Student: The target is a NUDIX domain-containing protein from Actinacidiphila oryziradicis: MDLDSALVVNGVPRHHEMIGVYGLLLRDDAVLLELRAGTGWYDGHWHLPAGHVDAGESVVSALARELGEELAVGVAGTDLELLHTMHCRTPGTSYAWIDVYFGLHVWTGEPVNAEPHRCAEVRWWPLDSVPPNTAAPAMQALGHIRRREPFSLWGWER

The starting design is a 66-residue minibinder: SLRDLARARLVEMLEVAFEQHPPSKEKQEKYAQMVADFLENAPSFSDAAVEKAEHKVLHQQHKDMF

Predicted complex (target, then binder):
Amino acid sequence: MDLDSALVVNGVPRHHEMIGVYGLLLRDDAVLLELRAGTGWYDGHWHLPAGHVDAGESVVSALARELGEELAVGVAGTDLELLHTMHCRTPGTSYAWIDVYFGLHVWTGEPVNAEPHRCAEVRWWPLDSVPPNTAAPAMQALGHIRRREPFSLWGWER
Amino acid sequence: SLRDLARARLVEMLEVAFEQHPPSKEKQEKYAQMVADFLENAPSFSDAAVEKAEHKVLHQQHKDMF
């Protein structure tokens, strides 16, 4: 795929950013985290279930797909609450993306580790006391969510 | 040389990206190799060509995170 040909408006190429979606399954003041393994990124760290929005998906359908793939749970869009949006950048570059964080209290099925080649363990953690080896982006987002802050920037400081 | 300037810019970009999100050693080698391949084979080291290479590497890194 040629990224430079993705969109041109009035003869001008337009900047595009990817959207990541994250799910906070919430129960009894706890959040469900996944222990990453075999991924090359934050292996040995706890992280939220997450993925990218693909072509033809809304943020809702993307998160529902990812939660099904990673945890074998079913989710309806009416059960999702937007908790935080983070606008991220690789510092000093033009490469940026947006991560959206949804909370949910209701799902079908029991969460299980449905991707054992990328995840060593799935476990409930108190929302106010996640483990110290929680991946940095999740740690930042959880802090903002606990403070009820709807938006943040990450990587815009050089 | 323009190639030397391009190398400096791309190495700095990797250092900043890896500090923000530390990858495994194997992933670091993958992205460093992408930079090395650009520096060895590119027909141009204009600012536009280097920016495109920068975007390509960072986009691949981001896709690999998930």

Where do they meet?

Tutor: The target offers an aromatic loop carrying G40, W41 and Y42, another loop running through T90, T93 and Y95, and strands bearing Y22, A50, G51 and H52. The binder meets these mainly with its third helix, its C-terminal residue and the region around the loop after its first helix. Every structure and outcome here is computed, not measured.

Student: The binder's E54, in helix 3, just grazes the target's T93. Does E54Q show enhanced predicted affinity over the start?

Tutor: No, comparable, so the start remains the baseline. Q54 rests against T93, and the charge here seems to matter little.

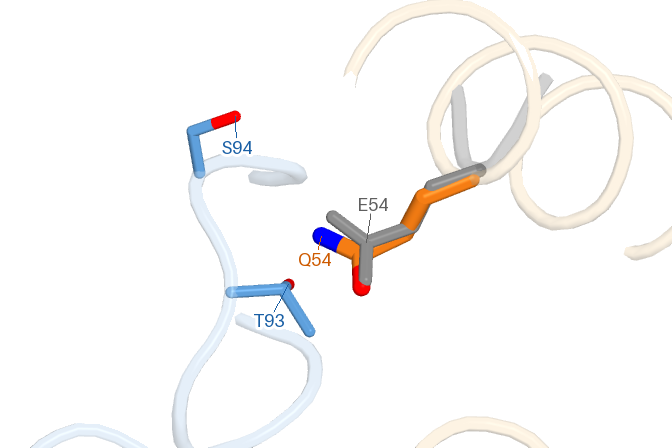
E54Q near the target's T93 and S94, with the old side chain gray, the new one orange and target residues blue. Throughout, dashed lines are the polar contacts of just the one model drawn; only those that persist from model to model count as bonds in the text.

Student: The binder's loop residue P23 and helix 2 residue Y31 both lean on the target's W41. Tell me if P23K with Y31I compromises binding.

Tutor: Yes, predicted binding is severely compromised, with no reliable pose. Disturbing both neighbours of the tryptophan may be the cause, but I can't separate the mutations.

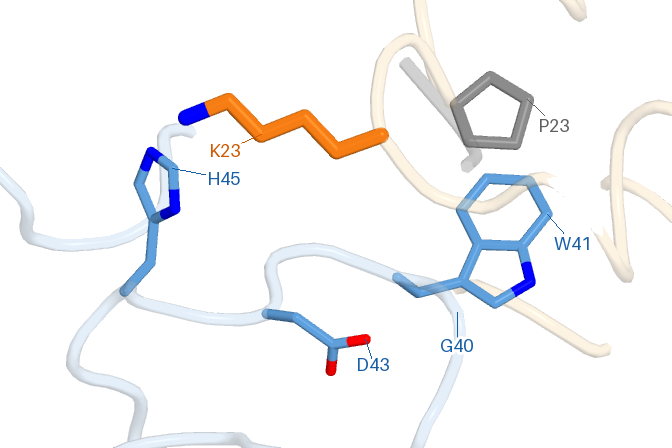
P23K overlaid on the earlier pose, with the target's G40, W41, D43 and H45.

Student: Now M13K, S24A and F66M. In the binder, M13 of helix 1 brushes the target's T93, S24 pairs backbones with G40, and the terminal F66 lies against Y22, A50, G51 and H52. Do they compromise binding?

Tutor: No, the prediction matches the baseline, which stays. K13 hydrogen-bonds to the backbone of the target's G92. A24 keeps the backbone pairing, which needs no serine hydroxyl, and M66 covers the same surface as phenylalanine.

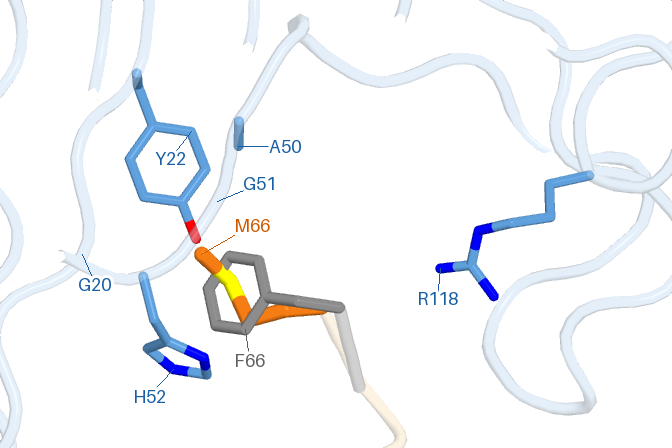
F66M with the target's G20, Y22, A50, G51, H52 and R118.

Student: The binder's P23 sits on the target's W41, which D64 of helix 3 hardly reaches. Indicate whether P23I with D64E raises, lowers or preserves binding.

Tutor: It raises predicted binding and becomes the baseline. I23 still rests on W41, and E64 has no lasting target contact. The binder's P22 gains a backbone pairing with the target's Y42 and touches H45. The loop may settle better, or glutamate may suit the helix better than aspartate; neither mutation is isolated.

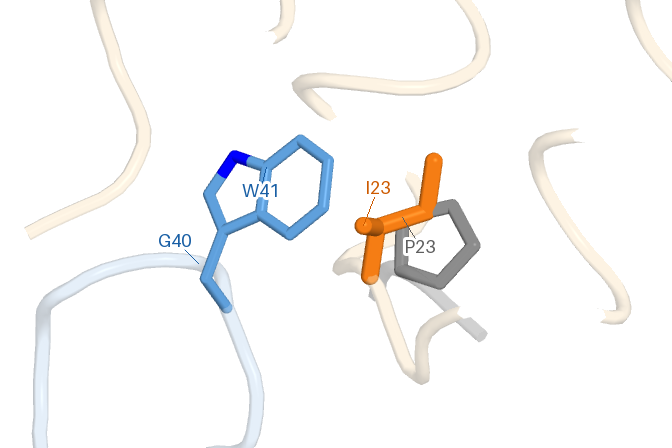
P23I beside the target's G40 and W41.

Student: The binder's F66 lies against the target's Y22, A50, G51 and H52, its backbone bonded to R118. Does F66Y show enhanced affinity?

Tutor: Yes, enhanced in the prediction, and we carry it forward. Y66 keeps those contacts, reaches the target's G20 and hydrogen-bonds to D99. Offering a hydroxyl to that carboxylate plausibly helps.

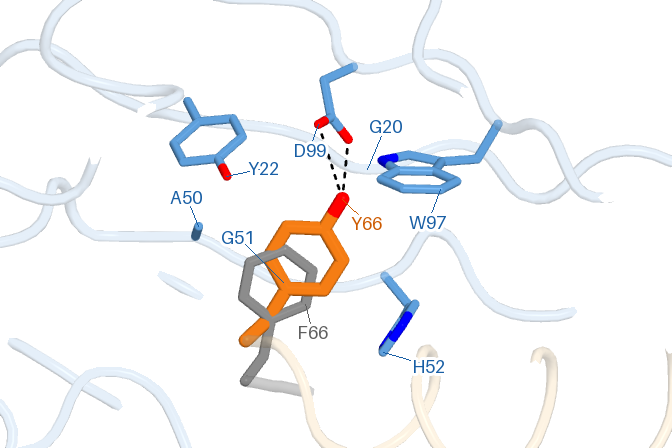
F66Y with the target's G20, Y22, A50, G51, H52, W97 and D99.

Student: The binder's V16, in helix 1, touches the target's P91, while K63 and E64 only skim H52 and W41. Tell me if V16I, K63R and E64A together compromise binding.

Tutor: Yes, predicted binding is compromised. I16 and R63 touch what their predecessors did, and A64's backbone bonds to the target's R36. However, the binder's Q20 loses its hold on the target's Y42, R89 and W154. That may be the cost, though I can't assign it to one mutation.

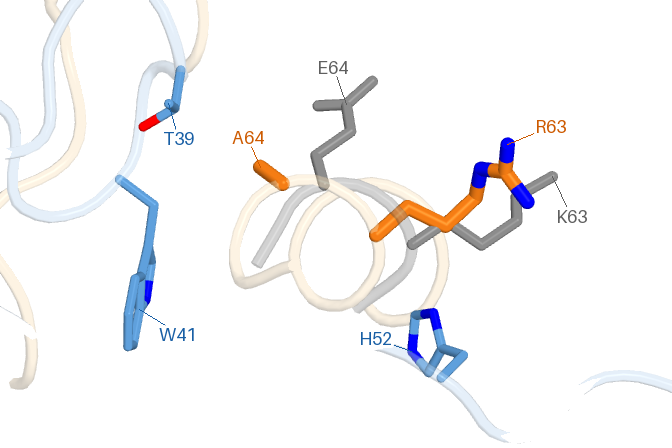
E64A and K63R with the target's T39, W41 and H52.

Student: Take E64M alone, replacing the binder's glutamate at the edge of the target's W41. Does it compromise binding relative to the baseline?

Tutor: Yes, it compromises it in the model. M64 contacts the target's G40 and W41 and makes a backbone bond to R36, but the binder's Q20 again loses its bonds to Y42 and R89. Extra local contact may come at the expense of the fit elsewhere.

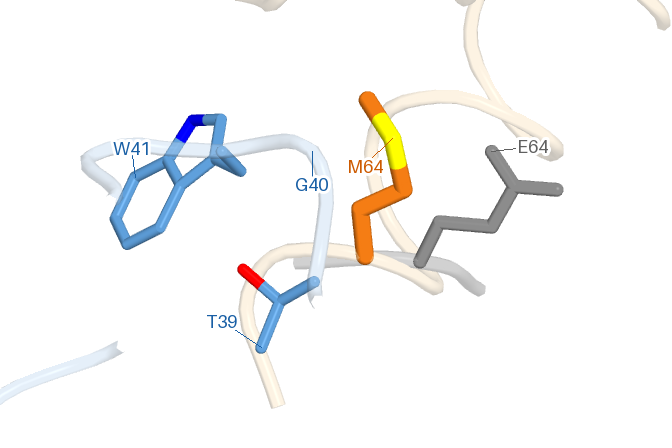
E64M with the target's T39, G40 and W41.

Student: The binder's Q20 bonds to the target's Y42 and R89, H21 nestles among W41, Y42 and W154, and Y66 reaches D99. Indicate whether Q20E, H21G and Y66Q together raise, lower or preserve binding.

Tutor: They lower predicted binding sharply, leaving no trustworthy pose. Glutamate can't donate glutamine's side-chain hydrogen bond, and the other mutations remove rings from the interface. Any of these could contribute.

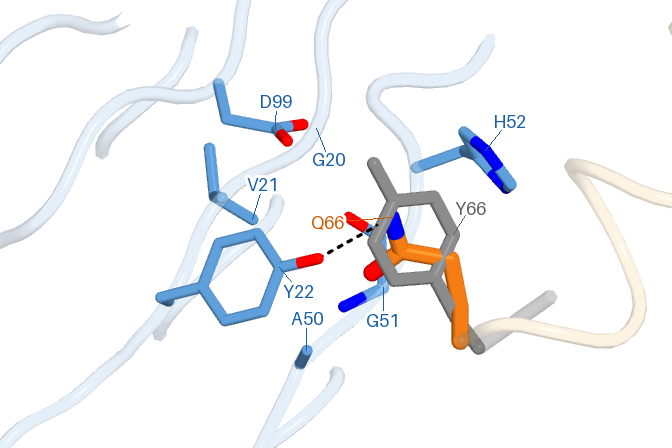
Y66Q with the target's G20, V21, Y22, A50, G51, H52 and D99.

Student: In this baseline the binder's E54 rests on the target's T93. Does E54D show enhanced affinity?

Tutor: No, predicted affinity is greatly diminished, and the pose is uncertain. Glutamine was tolerated earlier, so length or aspartate's poor helix propensity may matter more than charge. That small contact alone doesn't explain so large a drop.

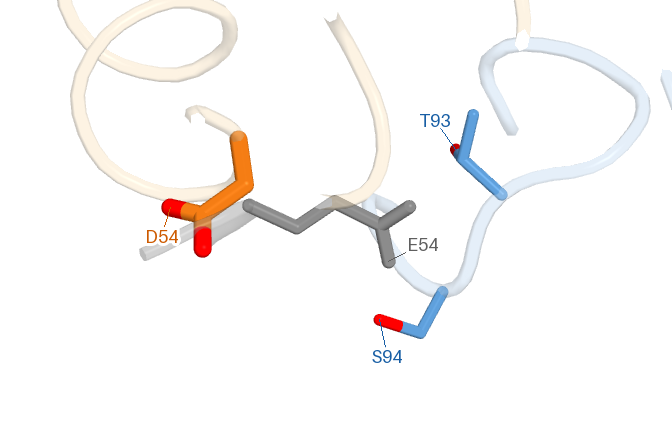
E54D near the target's T93 and S94.

Student: Tell me if E64Q compromises binding. The binder's glutamate there scarcely touches the target's W41.

Tutor: Yes, predicted binding is badly compromised. Q64 makes the backbone bond to the target's R36, while the binder's Q20 leaves W154 and P22 leaves H45. Glutamine is nearly glutamate's shape, which points to the charge, though the contacts don't show why.

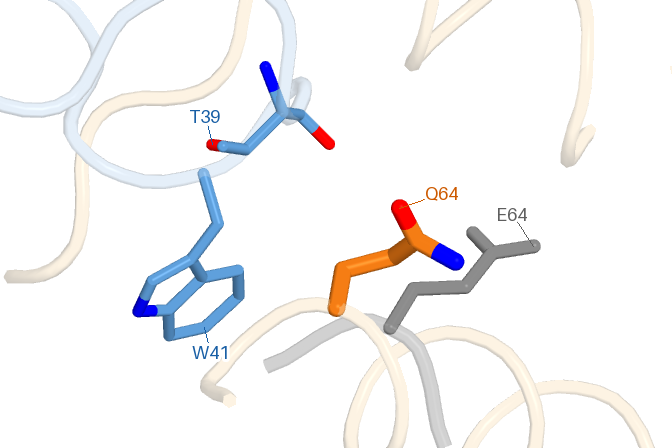
E64Q with the target's T39 and W41.

Student: Consider Q20N, E51F and L58Y. The binder's Q20 bonds to the target's Y42 and R89; in helix 3, E51 bonds to S94 and L58 lies against T90, T93 and Y95. Do they compromise binding?

Tutor: Yes, heavily in the prediction, and no dependable pose emerges. A shorter amide, a lost hydrogen bond and a bulky ring replacing leucine are all possible causes.

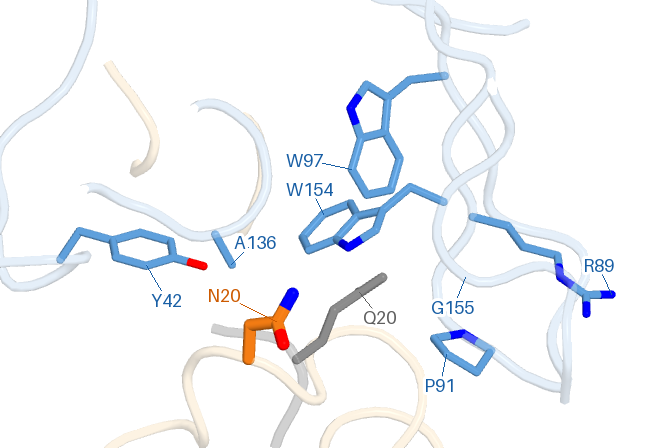
Q20N overlaid on the earlier pose, with the target's Y42, R89, P91, W97, A136, W154 and G155.

Student: The binder's Y66 covers the target's G20, Y22, A50, G51 and H52 and bonds to D99. Indicate whether Y66A raises, lowers or preserves binding.

Tutor: It preserves predicted binding, and the baseline keeps tyrosine. A66 retains only contact with the target's H52 and the backbone bond to R118, while the binder's H62 gains a bond to Y95. That may compensate. Tyrosine beat phenylalanine, yet neither its ring nor its D99 bond appears essential.

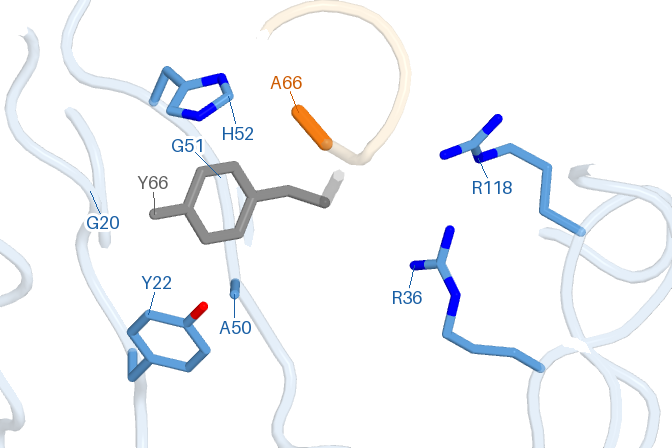
Y66A with the target's G20, Y22, R36, A50, G51, H52 and R118.

Student: The binder's K63 only brushes the target's H52. Does K63R alone show enhanced affinity?

Tutor: No, predicted affinity is comparable, and the baseline stands. R63 is just as peripheral. This suggests the earlier loss with V16I and E64A came from one or both of those.

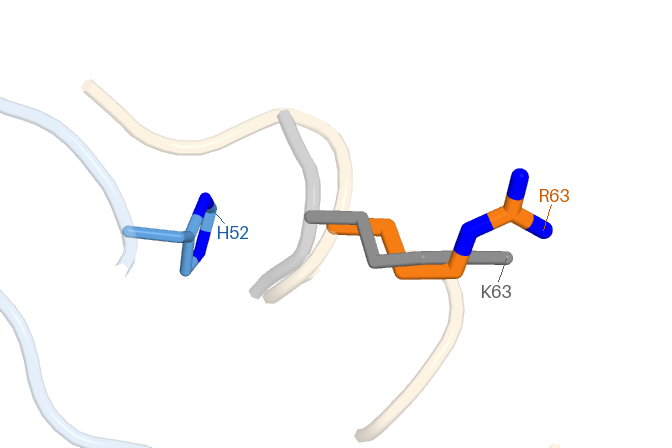
K63R beside the target's H52.

Student: Tell me if Y66R compromises binding, replacing the binder's tyrosine that lies along the strands and bonds to the target's D99.

Tutor: Yes, modelled binding is compromised. R66 forms a salt bridge with the target's E66 but gives up the tyrosine's contacts, including the backbone bond to R118. Since alanine keeps that bond and is tolerated, displacing the terminal backbone may be what hurts.

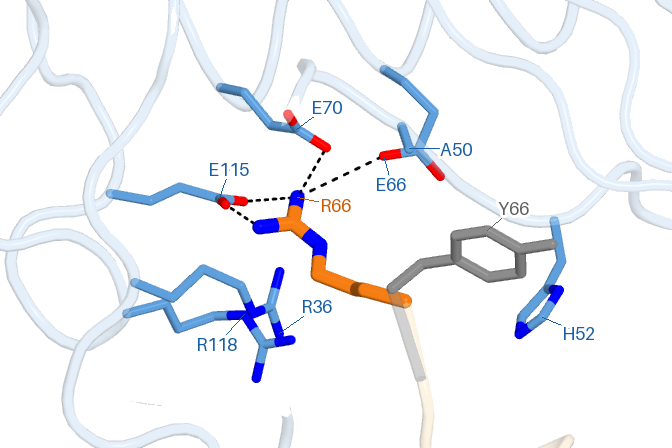
Y66R with the target's R36, A50, H52, E66, E70, E115 and R118.

Student: Does E64T, at the binder's glancing contact with the target's W41, compromise binding?

Tutor: Yes, it compromises predicted binding. T64's backbone bonds to the target's R36, and the binder's Q20 loses its bonds to Y42 and R89. Every uncharged replacement so far gains that R36 bond and fares worse, so the acid may help position the binder indirectly.

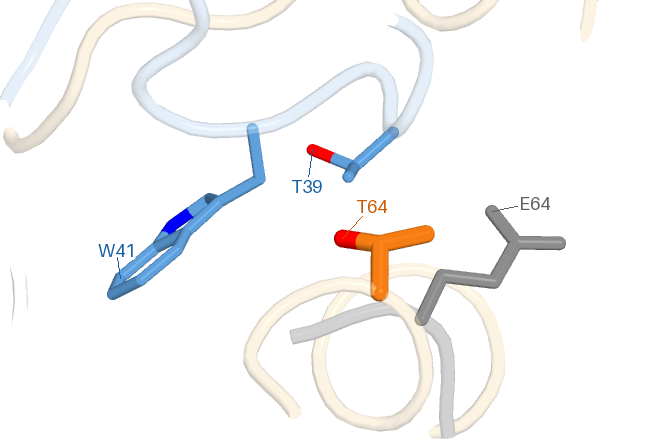
E64T with the target's T39 and W41.

Student: The binder's Q20 bonds to the target's Y42 and R89 and touches P91 and W154, while K27 of helix 2 rests on G40. Indicate whether Q20N with K27R raises, lowers or preserves binding.

Tutor: It lowers predicted binding greatly. R27 adds a bond to the backbone of the target's T39, but N20 keeps only the W154 contact. Asparagine may be too short to reach R89's backbone, though K27R could share the blame.

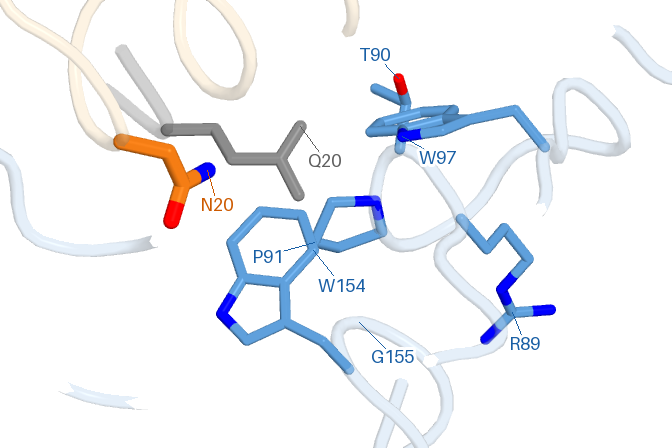
Q20N with the target's R89, T90, P91, W97, W154 and G155.

Student: The binder's I23 leans on the target's W41. Does I23A show enhanced affinity?

Tutor: Yes, predicted affinity is enhanced, making this the baseline. A23 still touches W41, the binder's F18 and K27 now join it, and H21 hydrogen-bonds to the target's Y42. A smaller side chain probably lets its neighbours close around the tryptophan.

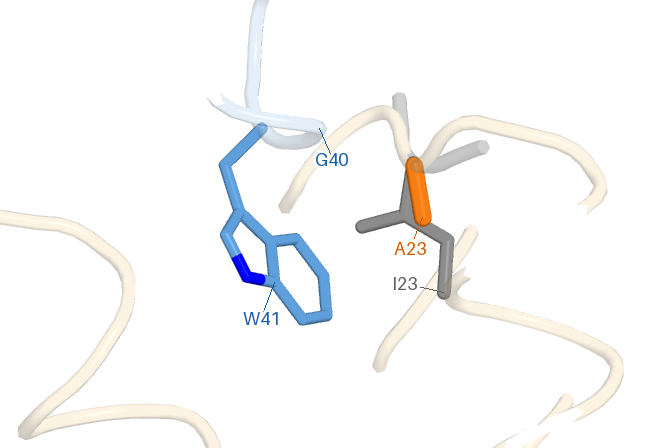
I23A beside the target's G40 and W41.

Student: The binder's F18 touches the target's W41, P22 pairs backbones with Y42 and touches H45, and K52 grazes D4. Tell me if F18Y, P22N and K52F together compromise binding.

Tutor: Yes, predicted binding is severely compromised, with no convincing pose. Proline's rigidity may shape the loop for its backbone pairing, but the other mutations could also be responsible.

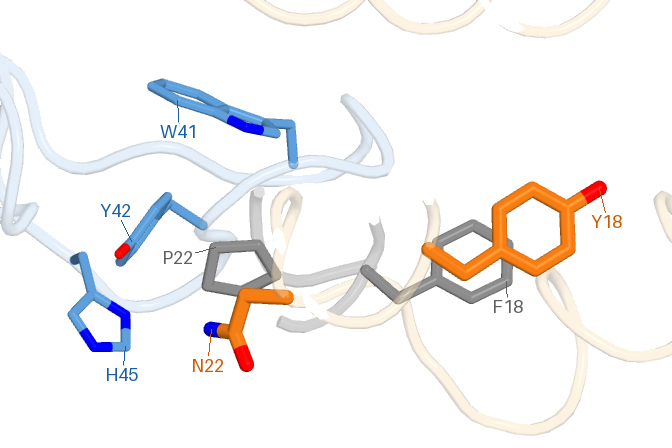
P22N and F18Y with the target's W41, Y42 and H45.

Student: In the binder's helix 3, H59 touches the target's M18 and bonds to Y95, Q61 lies on W41, and K63 skims H52. Do H59D, Q61M and K63Q together compromise binding?

Tutor: No, they're a predicted improvement, and we keep them. D59 holds the Y95 bond without touching M18, M61 lies on W41, and Q63 stays peripheral. The binder's H55 gains a bond to the target's S94, although H62 loses its bond to H52. Aspartate suits a tyrosine hydroxyl and methionine suits an indole face, but no mutation can take the credit alone.

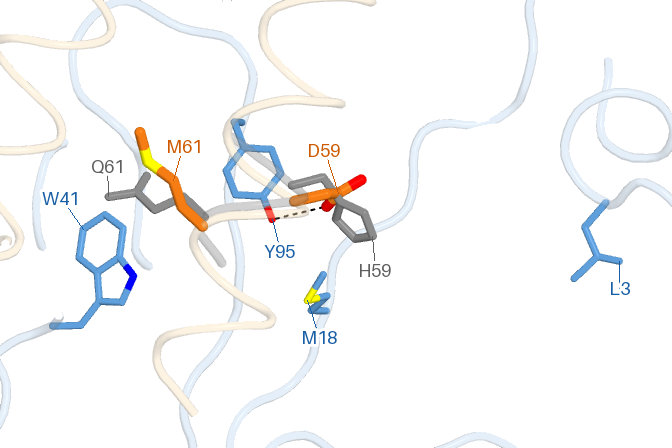
H59D and Q61M with the target's L3, M18, W41 and Y95.

Student: Which design comes out best overall?

Tutor: That last one, predicted to bind far better than the start. It carries P23A, H59D, Q61M, K63Q, D64E and F66Y: SLRDLARARLVEMLEVAFEQHPASKEKQEKYAQMVADFLENAPSFSDAAVEKAEHKVLDQMHQEMY

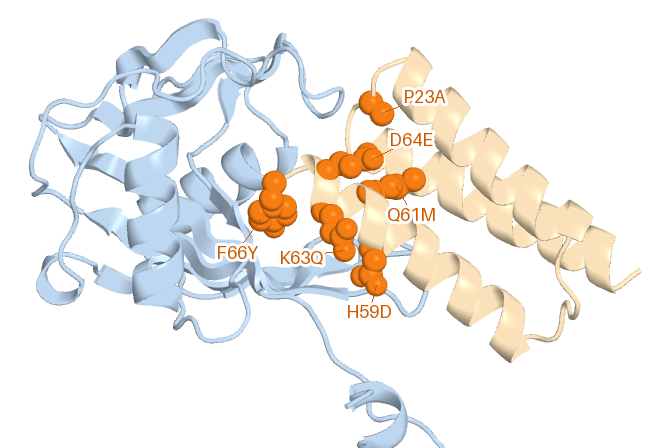
The final complex, target in pale blue and binder in pale orange, with side chains that differ from the start as orange spheres.

Student: So what does this target want from a binder?

Tutor: The predictions favor surrounding the target's W41 with rings and nonpolar surface, supplied by the binder's F18, H21, Y31, M61 and M65, with a small alanine at 23. The binder's P22 and S24 pair backbones with the target's Y42 and G40, and a full-length glutamine at 20 reaches the backbone of R89.

Along helix 3, they favor the binder's L58 and H62 against the target's Y95, with hydrogen bonds from E51 and H55 to S94 and from D59 to Y95. Position 64 prefers glutamate, which bonds to the target's W41 in the final model. At 66, tyrosine beats phenylalanine, though alanine serves about as well, and both keep the backbone bond to the target's R118. Position 63 appears permissive.

They disfavor aspartate at 54, uncharged replacements at 64 and arginine at 66. Changes to Q20, H21, P22, Y31 or L58 look risky too, although those were only tried alongside other mutations.